Client: The target is a DUF222 domain-containing protein: MAPVGGLDAAQVLDTLKDIDEARSWLDAQEAKVVTRALDLQTEHTRHDPRDWGYEKTVTASEVSAALHIPERTAGFLVEHSTLLTRYCPATLEALEAGKLSKRHAWAVVEEATSIPDTDPAVTADFEARLIDMALEPVKLFV

The starting design is a 78-residue minibinder: SKLSEEDIKEARKWIEEGIEFIEEIVKLEPEYKKYQAKRYKYLKKMKKKKDFTPSEYIRVYIIYKYAKALLEAIEKHQ

Co-folded model of the target and the binder:
């Protein structure tokens, strides 16, 4: 990669796009890793019923310590990462590919997982339509 | 910061169609009634208004688009 001081105006914008796509890829990996951390915690407590129900709290505390972020922030990260990874595979793929920002991915996940899960085919189709809406050009208010 | 007459007409269209979409969703799948309740009430409230703030305009649009997307998904898998 050329040094930053050597980038011309077009190269600066292309580089910002590359950075944004890389950030989205990293966000997808983080979501997968955080979900795996919860899976491991759940597996550890599966044989001890006294600890059932605390897996997310323990995981959030561990994530908080590892990333040096507040526990509330880590709790949100555990919740959203889990919803994305377990229930929104199309959204996770789009985030990983750099097609969505994390902000848009969270919006899709929140909406797609808020409906009753009475028919997985309906839920998957709804998720796909929400992704398409998130990819539409953003228009400024007038 | 104020909406054009064309924007107001569009918002009214989205309100009317959004209400119809939500009513059809609940008719086809009664279990979605709880999910739709806040959005349905909001559109009914907006239907009574003559003008909209930019925030109201966007929220009406989003509710309309979500209702349309969900109804289309339900109908495809009937």
């Amino acid at each position: 990669m050329a040094p930053v001081g050597g980038l011309d105006a077009a190269q600066v914008l292309d580089t910002l796009k590359d950075i944004d796509e890389a950030r989205s890829w990293l966000d997808a990996q983080e979501a997968k890793v955080v979900t795996r951390a919860l899976d491991l915690q759940t597996e550890h407590t599966r044989h001890d019923p006294r600890d059932w129900g605390y897996e997310k709290t323990v995981t959030a505390s561990e994530v908080s310590a590892a990333l040096h972020i507040p526990e509330r922030t880590a709790g949100f990260l555990v919740e959203h990462s889990t919803l994305l990874t377990r229930y929104c595979p199309a959204t996770l793929e789009a985030l990983e590919a750099g097609k969505l920002s994390k902000r848009h991915a969270w919006a899709v996940v929140e909406e797609a997982t808020s409906i009753p899960d009475t028919d997985p085919a309906v839920t998957a189709d709804f998720e796909a339509r929400l992704i398409d809406m998130a990819l539409e050009p953003v228009k400024l208010f007038v | 910061s104020k909406l054009s007459e064309e924007d107001i007409k569009e918002a009214r269209k989205w309100i009317e169609e959004g209400i119809e979409f939500i009513e059809e969703i609940v008719k086809l799948e009664p279990e979605y009634k709880k999910y739709q309740a806040k959005r349905y009430k909001y559109l009914k409230k907006m239907k009574k208004k003559k003008d909209f703030t930019p925030s109201e305009y966007i929220r009406v649009y989003i509710i309309y688009k979500y209702a349309k997307a969900l109804l289309e998904a339900i109908e495809k898998h009937q």

How does it sit?

Consultant: Every structure and effect here is predicted, and none is measured. Binder helix 3 lies along the target, with Tyr66, Ala69, Leu70 and Ala73 covering a hydrophobic patch formed by target Ile115, Phe126, Leu130 and Met133. Salt bridges line the edge, while helix 2 meets the stretch from target Glu111 to Pro116. Throughout, residues numbered above 100 are the target's, and the rest are the binder's.

Client: Tyr32, in helix 2, rests on target Pro116. Would Y32V count as an affinity-maturing change?

Consultant: No, it erodes predicted affinity. Val32 touches Ile115 and Pro116, but binder Tyr35 loses its contact with Ile115. The smaller side chain may unsettle the neighbouring packing.

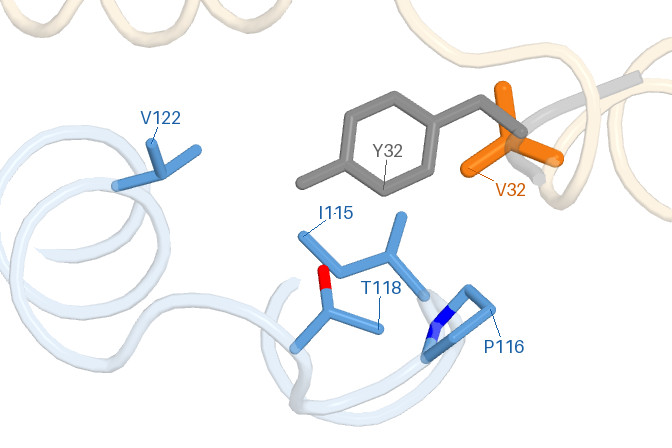
Y32V beside Ile115 and Pro116, with the old side chain gray, the new one orange and target residues blue. The close-ups each come from a single predicted structure, whose polar contacts are dashed; the text counts only contacts that most of the models share.

Client: Ser1 has no stable contact, while Leu70 sits against target Ile115 and Phe126. Does S1W/L70I compromise recognition?

Consultant: Yes, predicted recognition suffers badly, and no reliable pose emerges. Isoleucine branches near the backbone and may fit the patch poorly, though Trp1 could contribute.

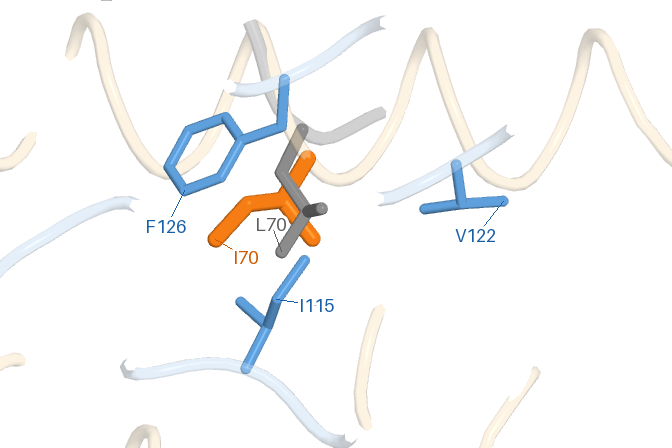
L70I near target Ile115, Val122 and Phe126.

Client: Suppose L70G/A73F were present, altering that leucine and the alanine against target Asp125 and Phe126. Would this be a poorer binder?

Consultant: Yes, a far poorer one is predicted, with no dependable placement. Glycine removes hydrophobic bulk and can weaken a helix, while phenylalanine may crowd a tight spot.

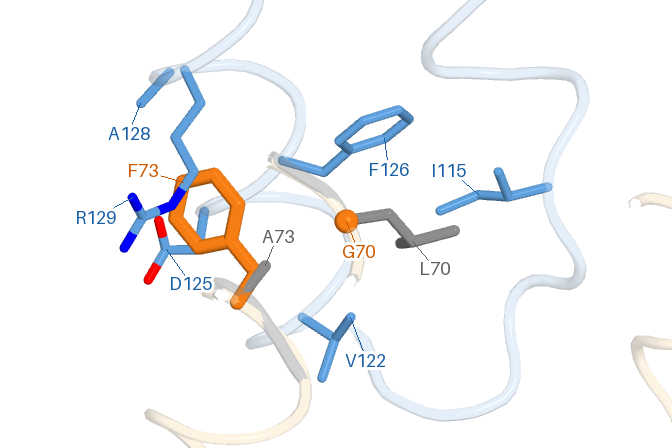
L70G/A73F laid onto the baseline pose, near target Ile115, Asp125 and Phe126.

Client: Arg39 forms a salt bridge with target Glu111. His77 touches Ala121 and Val122 and hydrogen-bonds to Asp125. Could R39D/H77K cost some grip?

Consultant: Yes, the modelled grip loosens sharply, leaving the pose uncertain. Aspartate may repel Glu111, and lysine may not reproduce the histidine ring's fit.

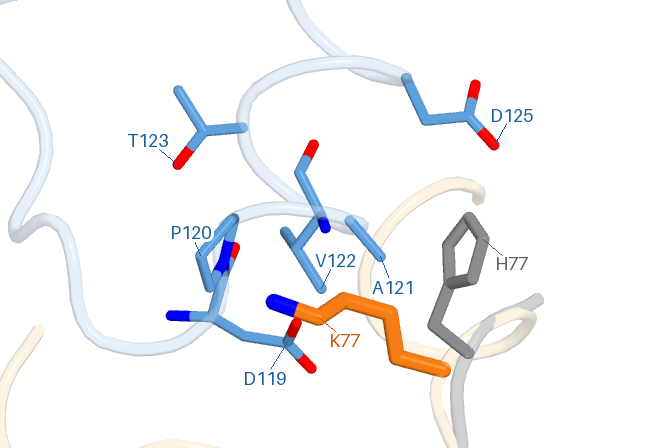
H77K laid onto the baseline pose, near target Ala121, Val122 and Asp125.

Client: Ile58 meets target Phe141, and Ala69 lies against Phe126 and Arg129. Would I58L/A69R mature affinity?

Consultant: No, predicted affinity falls steeply, and the binder cannot be placed reliably. A bulky positive residue beside Arg129 is a plausible cause, but the two changes are not separated.

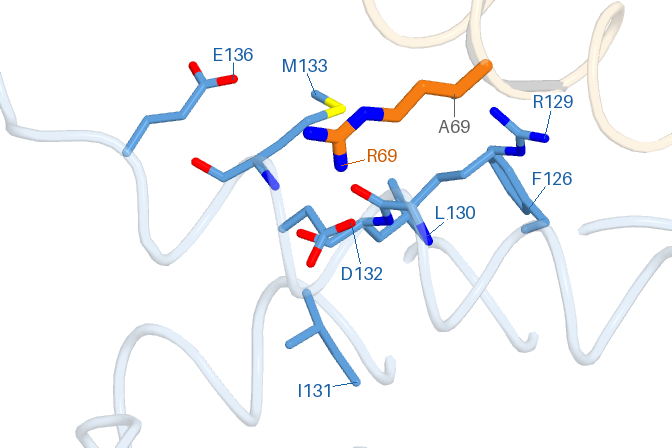
A69R laid onto the baseline pose, near target Phe126 and Arg129.

Client: Does L70V alone, at the contact with target Ile115 and Phe126, compromise recognition?

Consultant: Yes, computed recognition is severely compromised, with no trustworthy pose. Valine is still hydrophobic, so leucine's reach and shape probably matter.

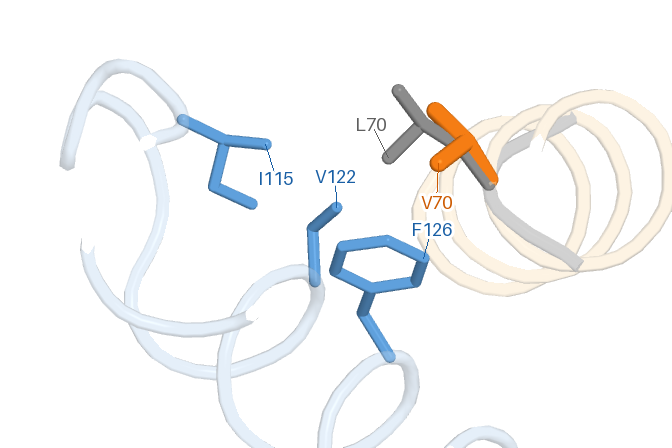
L70V laid onto the baseline pose, near target Ile115 and Phe126.

Client: Suppose Y32D replaced the ring on target Pro116. Would binding be poorer?

Consultant: Yes, it is expected to be much poorer, and no clear pose remains. Aspartate likely puts a charge against a nonpolar surface, which would explain why it fares worse than valine.

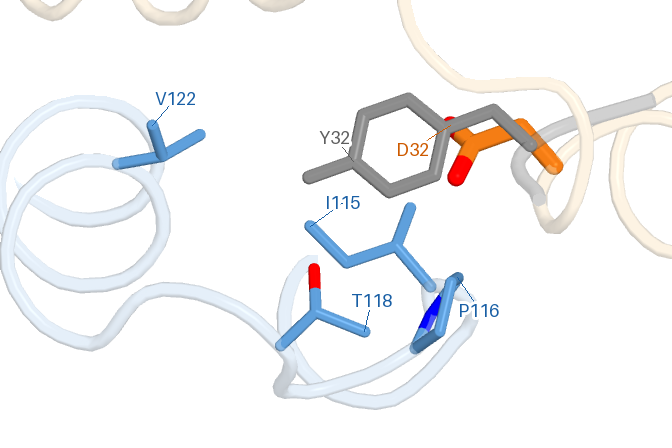
Y32D near target Ile115 and Pro116.

Client: Could R39V/I58R, changing the partners of target Glu111 and Phe141, cost some grip?

Consultant: No, the predicted grip stays about as before. Val39 gives up the salt bridge, while Arg58 still leans on Phe141. Binder Tyr32 gains contact with Ile115, and Tyr35 loses Ser114. The bridge seems dispensable, unless Arg58 compensates. The starting design remains the baseline.

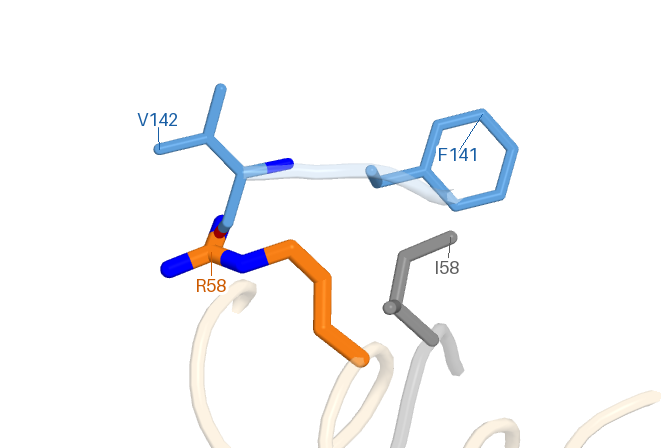
I58R near target Phe141 and Val142.

Client: Tyr66 touches target Glu111, Leu130 and Met133, and His77 bonds to Asp125. Would Y66R/H77K be affinity-maturing?

Consultant: No, it greatly erodes predicted affinity and yields no credible pose. Two rings become flexible, positive side chains, and this mutant alone cannot show which matters.

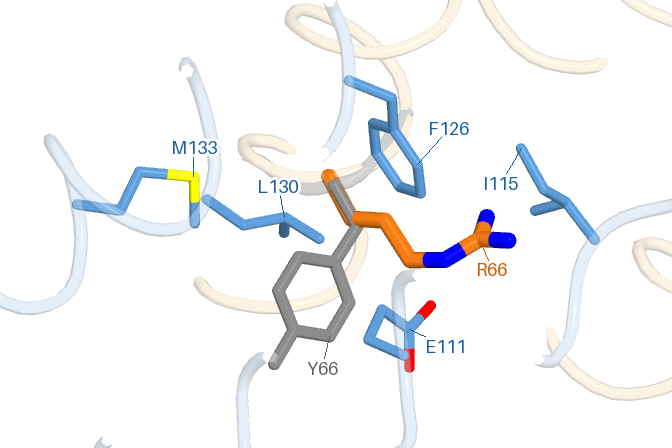
Y66R laid onto the baseline pose, near target Glu111, Leu130 and Met133.

Client: Does Y66R by itself, replacing that same tyrosine beside target Glu111, compromise recognition?

Consultant: No, predicted recognition improves, and this becomes the baseline. Arg66 leaves Leu130 and Met133 but forms a salt bridge with Glu111, apparently a worthwhile trade. This also points to H77K as the damaging change in the previous mutant.

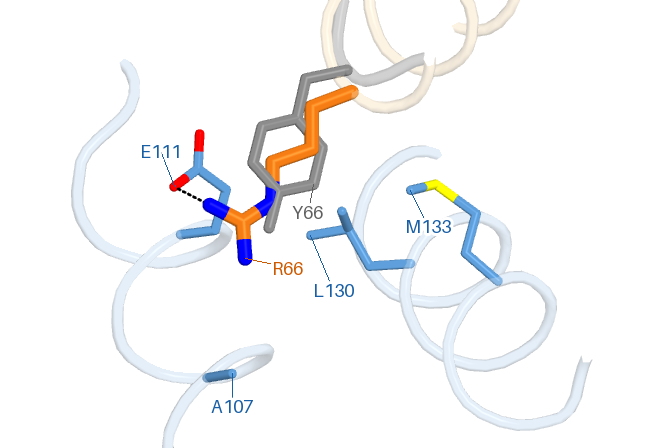
Y66R near target Ala107, Glu111, Leu130 and Met133.

Client: Suppose L70Q were added, where leucine meets target Ile115 and Phe126. Would this become a poorer binder?

Consultant: Yes, far poorer by prediction. Gln70 keeps Phe126 but loses Ile115. Its polar amide probably suits this greasy patch badly.

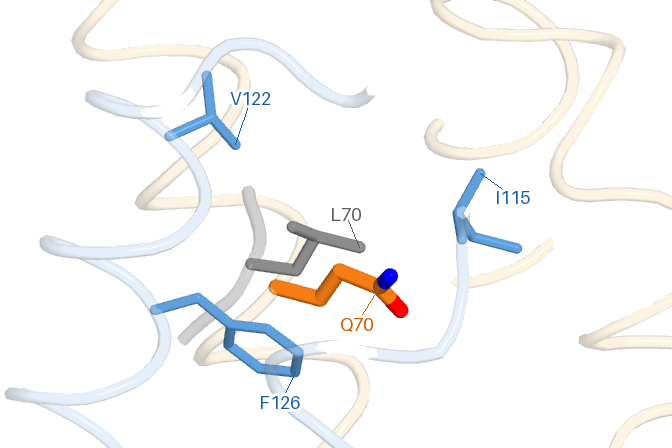
L70Q near target Ile115, Val122 and Phe126.

Client: Lys76 pairs with target Asp125 but also sits near the positive Arg129. Could L70Y/K76E, changing it along with the leucine on Phe126, cost some grip?

Consultant: Yes, the computed grip loosens greatly, with no settled placement. Tyrosine may be too large, and glutamate may repel Asp125 even if it suits Arg129.

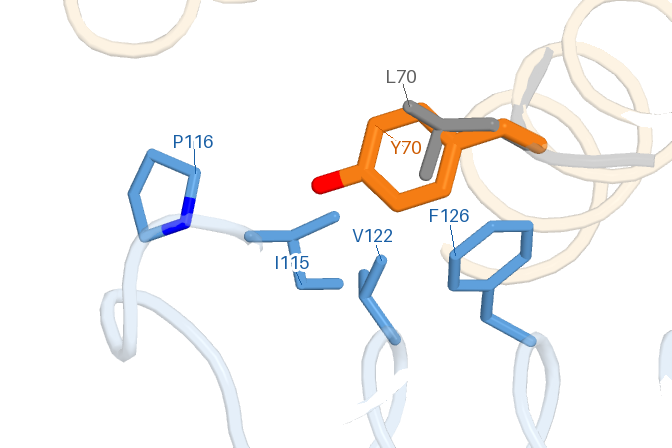
L70Y laid onto the baseline pose, near target Ile115 and Phe126.

Client: Pro54 and Tyr57, early in helix 3, both touch target Phe141. Would P54I/Y57K mature affinity?

Consultant: No, predicted affinity declines. Neither new residue keeps a stable contact. Losing the rings around Phe141 is the likely cost, though their shares are unknown.

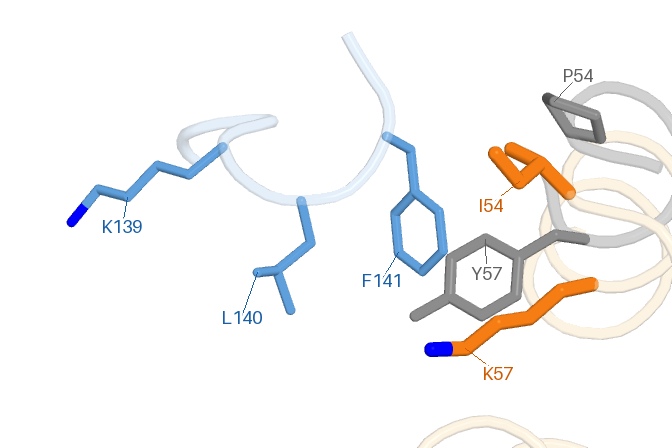
P54I/Y57K near target Lys139 and Phe141.

Client: Glu72 pairs with target Arg129, and His77 bonds to Asp125. Does E72Q/H77E compromise recognition?

Consultant: Yes, modelled recognition drops drastically, and the pose is unresolved. Gln72 lacks the charge for a salt bridge, and Glu77 would bring negative charge close to Asp125. Either could be responsible.

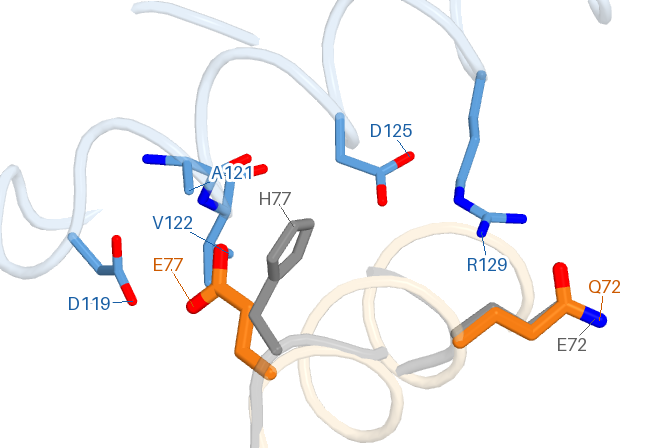
E72Q/H77E laid onto the baseline pose, near target Asp125 and Arg129.

Client: Ile74, in helix 3, only grazes target Val122. With I74K, would the binder be poorer?

Consultant: Yes, it is predicted to be much poorer, with no reliable pose. So faint a contact does not explain that. Perhaps isoleucine supports the binder's own fold.

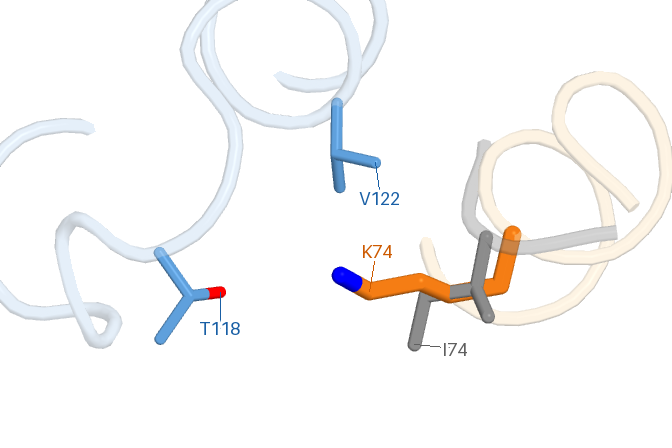
I74K laid onto the baseline pose, near target Thr118 and Val122.

Client: Glu31, in helix 2, touches target Thr118, while Tyr61, in helix 3, just brushes Glu136. Could E31V/Y61E cost some grip?

Consultant: No, the predicted grip tightens, and both changes join the baseline. Val31 contacts Pro116 as well as Thr118, and Glu61 has no lasting contact. Elsewhere, binder Ser1 gains a backbone hydrogen bond with target Val142, and binder Asp7 a salt bridge with Lys139. Valine plausibly suits the nonpolar proline, but neither change can take sole credit.

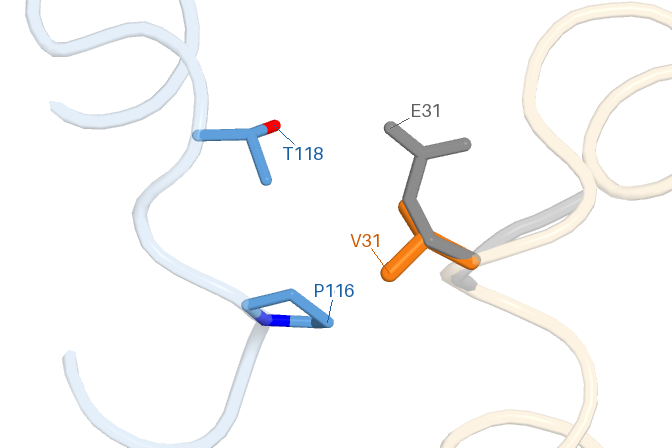
E31V near target Pro116 and Thr118.

Client: Would V31Y, enlarging that valine on target Pro116 and Thr118, be affinity-maturing?

Consultant: No, it erodes computed affinity. Tyr31 merely skims Pro116. Binder Arg39 and Arg66 gain hydrogen bonds to Ser114, but Ser1 loses Val142, and Leu3 and Pro54 lose Phe141. The large ring may shift the whole binder.

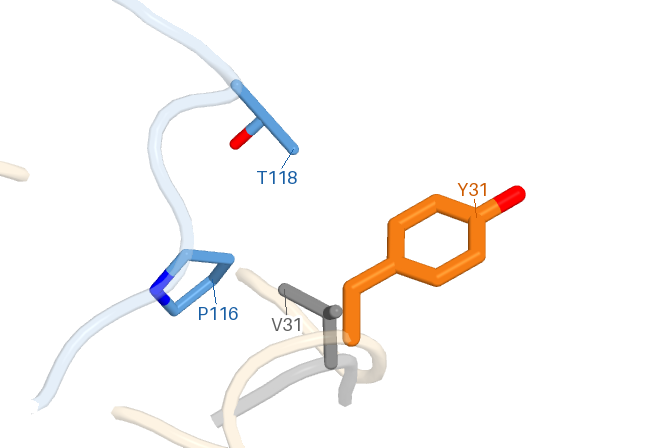
V31Y near target Pro116 and Thr118.

Client: Ser1 bonds backbone to backbone with target Val142, and Glu75, in helix 3, has no stable contact. Does S1N/E75K compromise recognition?

Consultant: Yes, predicted recognition weakens. Neither new residue holds onto the target. Asparagine has the same backbone groups, so the lost bond may reflect a shifted chain end, and the charge reversal at position 75 could also matter.

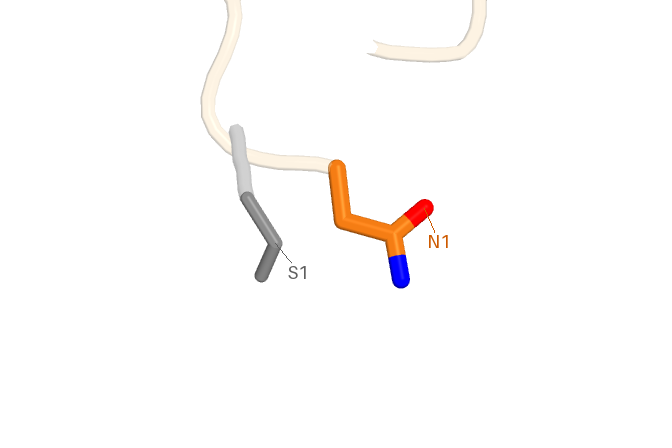
S1N with the baseline binder laid onto the mutant's pose, and no target residue close enough to draw.

Client: Which design comes out best overall?

Consultant: The one carrying E31V/Y61E/Y66R, which is predicted to bind far better than the start and has a confidently modelled interface. Its sequence is: SKLSEEDIKEARKWIEEGIEFIEEIVKLEPVYKKYQAKRYKYLKKMKKKKDFTPSEYIRVEIIYKRAKALLEAIEKHQ

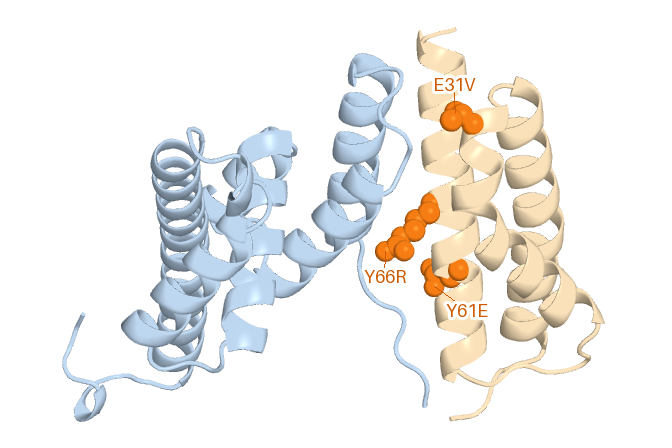
The final complex, with the target pale blue, the binder pale orange and the E31V/Y61E/Y66R side chains as orange spheres.

Client: What does this target want from a binder?

Consultant: The predictions favor leucine at position 70, against target Ile115 and Phe126. Valine and glutamine each do great harm there, and every double mutant replacing it also fares badly. They favor keeping His77 by Asp125 and Ile74 near Val122, and avoiding lysine at either position. Small residues at 69 and 73 and the salt bridges from Glu72 and Lys76 look worth keeping too, although that evidence comes only from paired changes.

Around this core, they favor arginine over tyrosine at 66, facing target Glu111. Near Pro116, they prefer compact valine to tyrosine at 31, but tyrosine to valine or especially aspartate at 32. At the other end, they favor retaining Pro54 and Tyr57 around Phe141, along with the backbone contact from Ser1. Positions 39 and 58 appear more forgiving, at least when changed together to valine and arginine.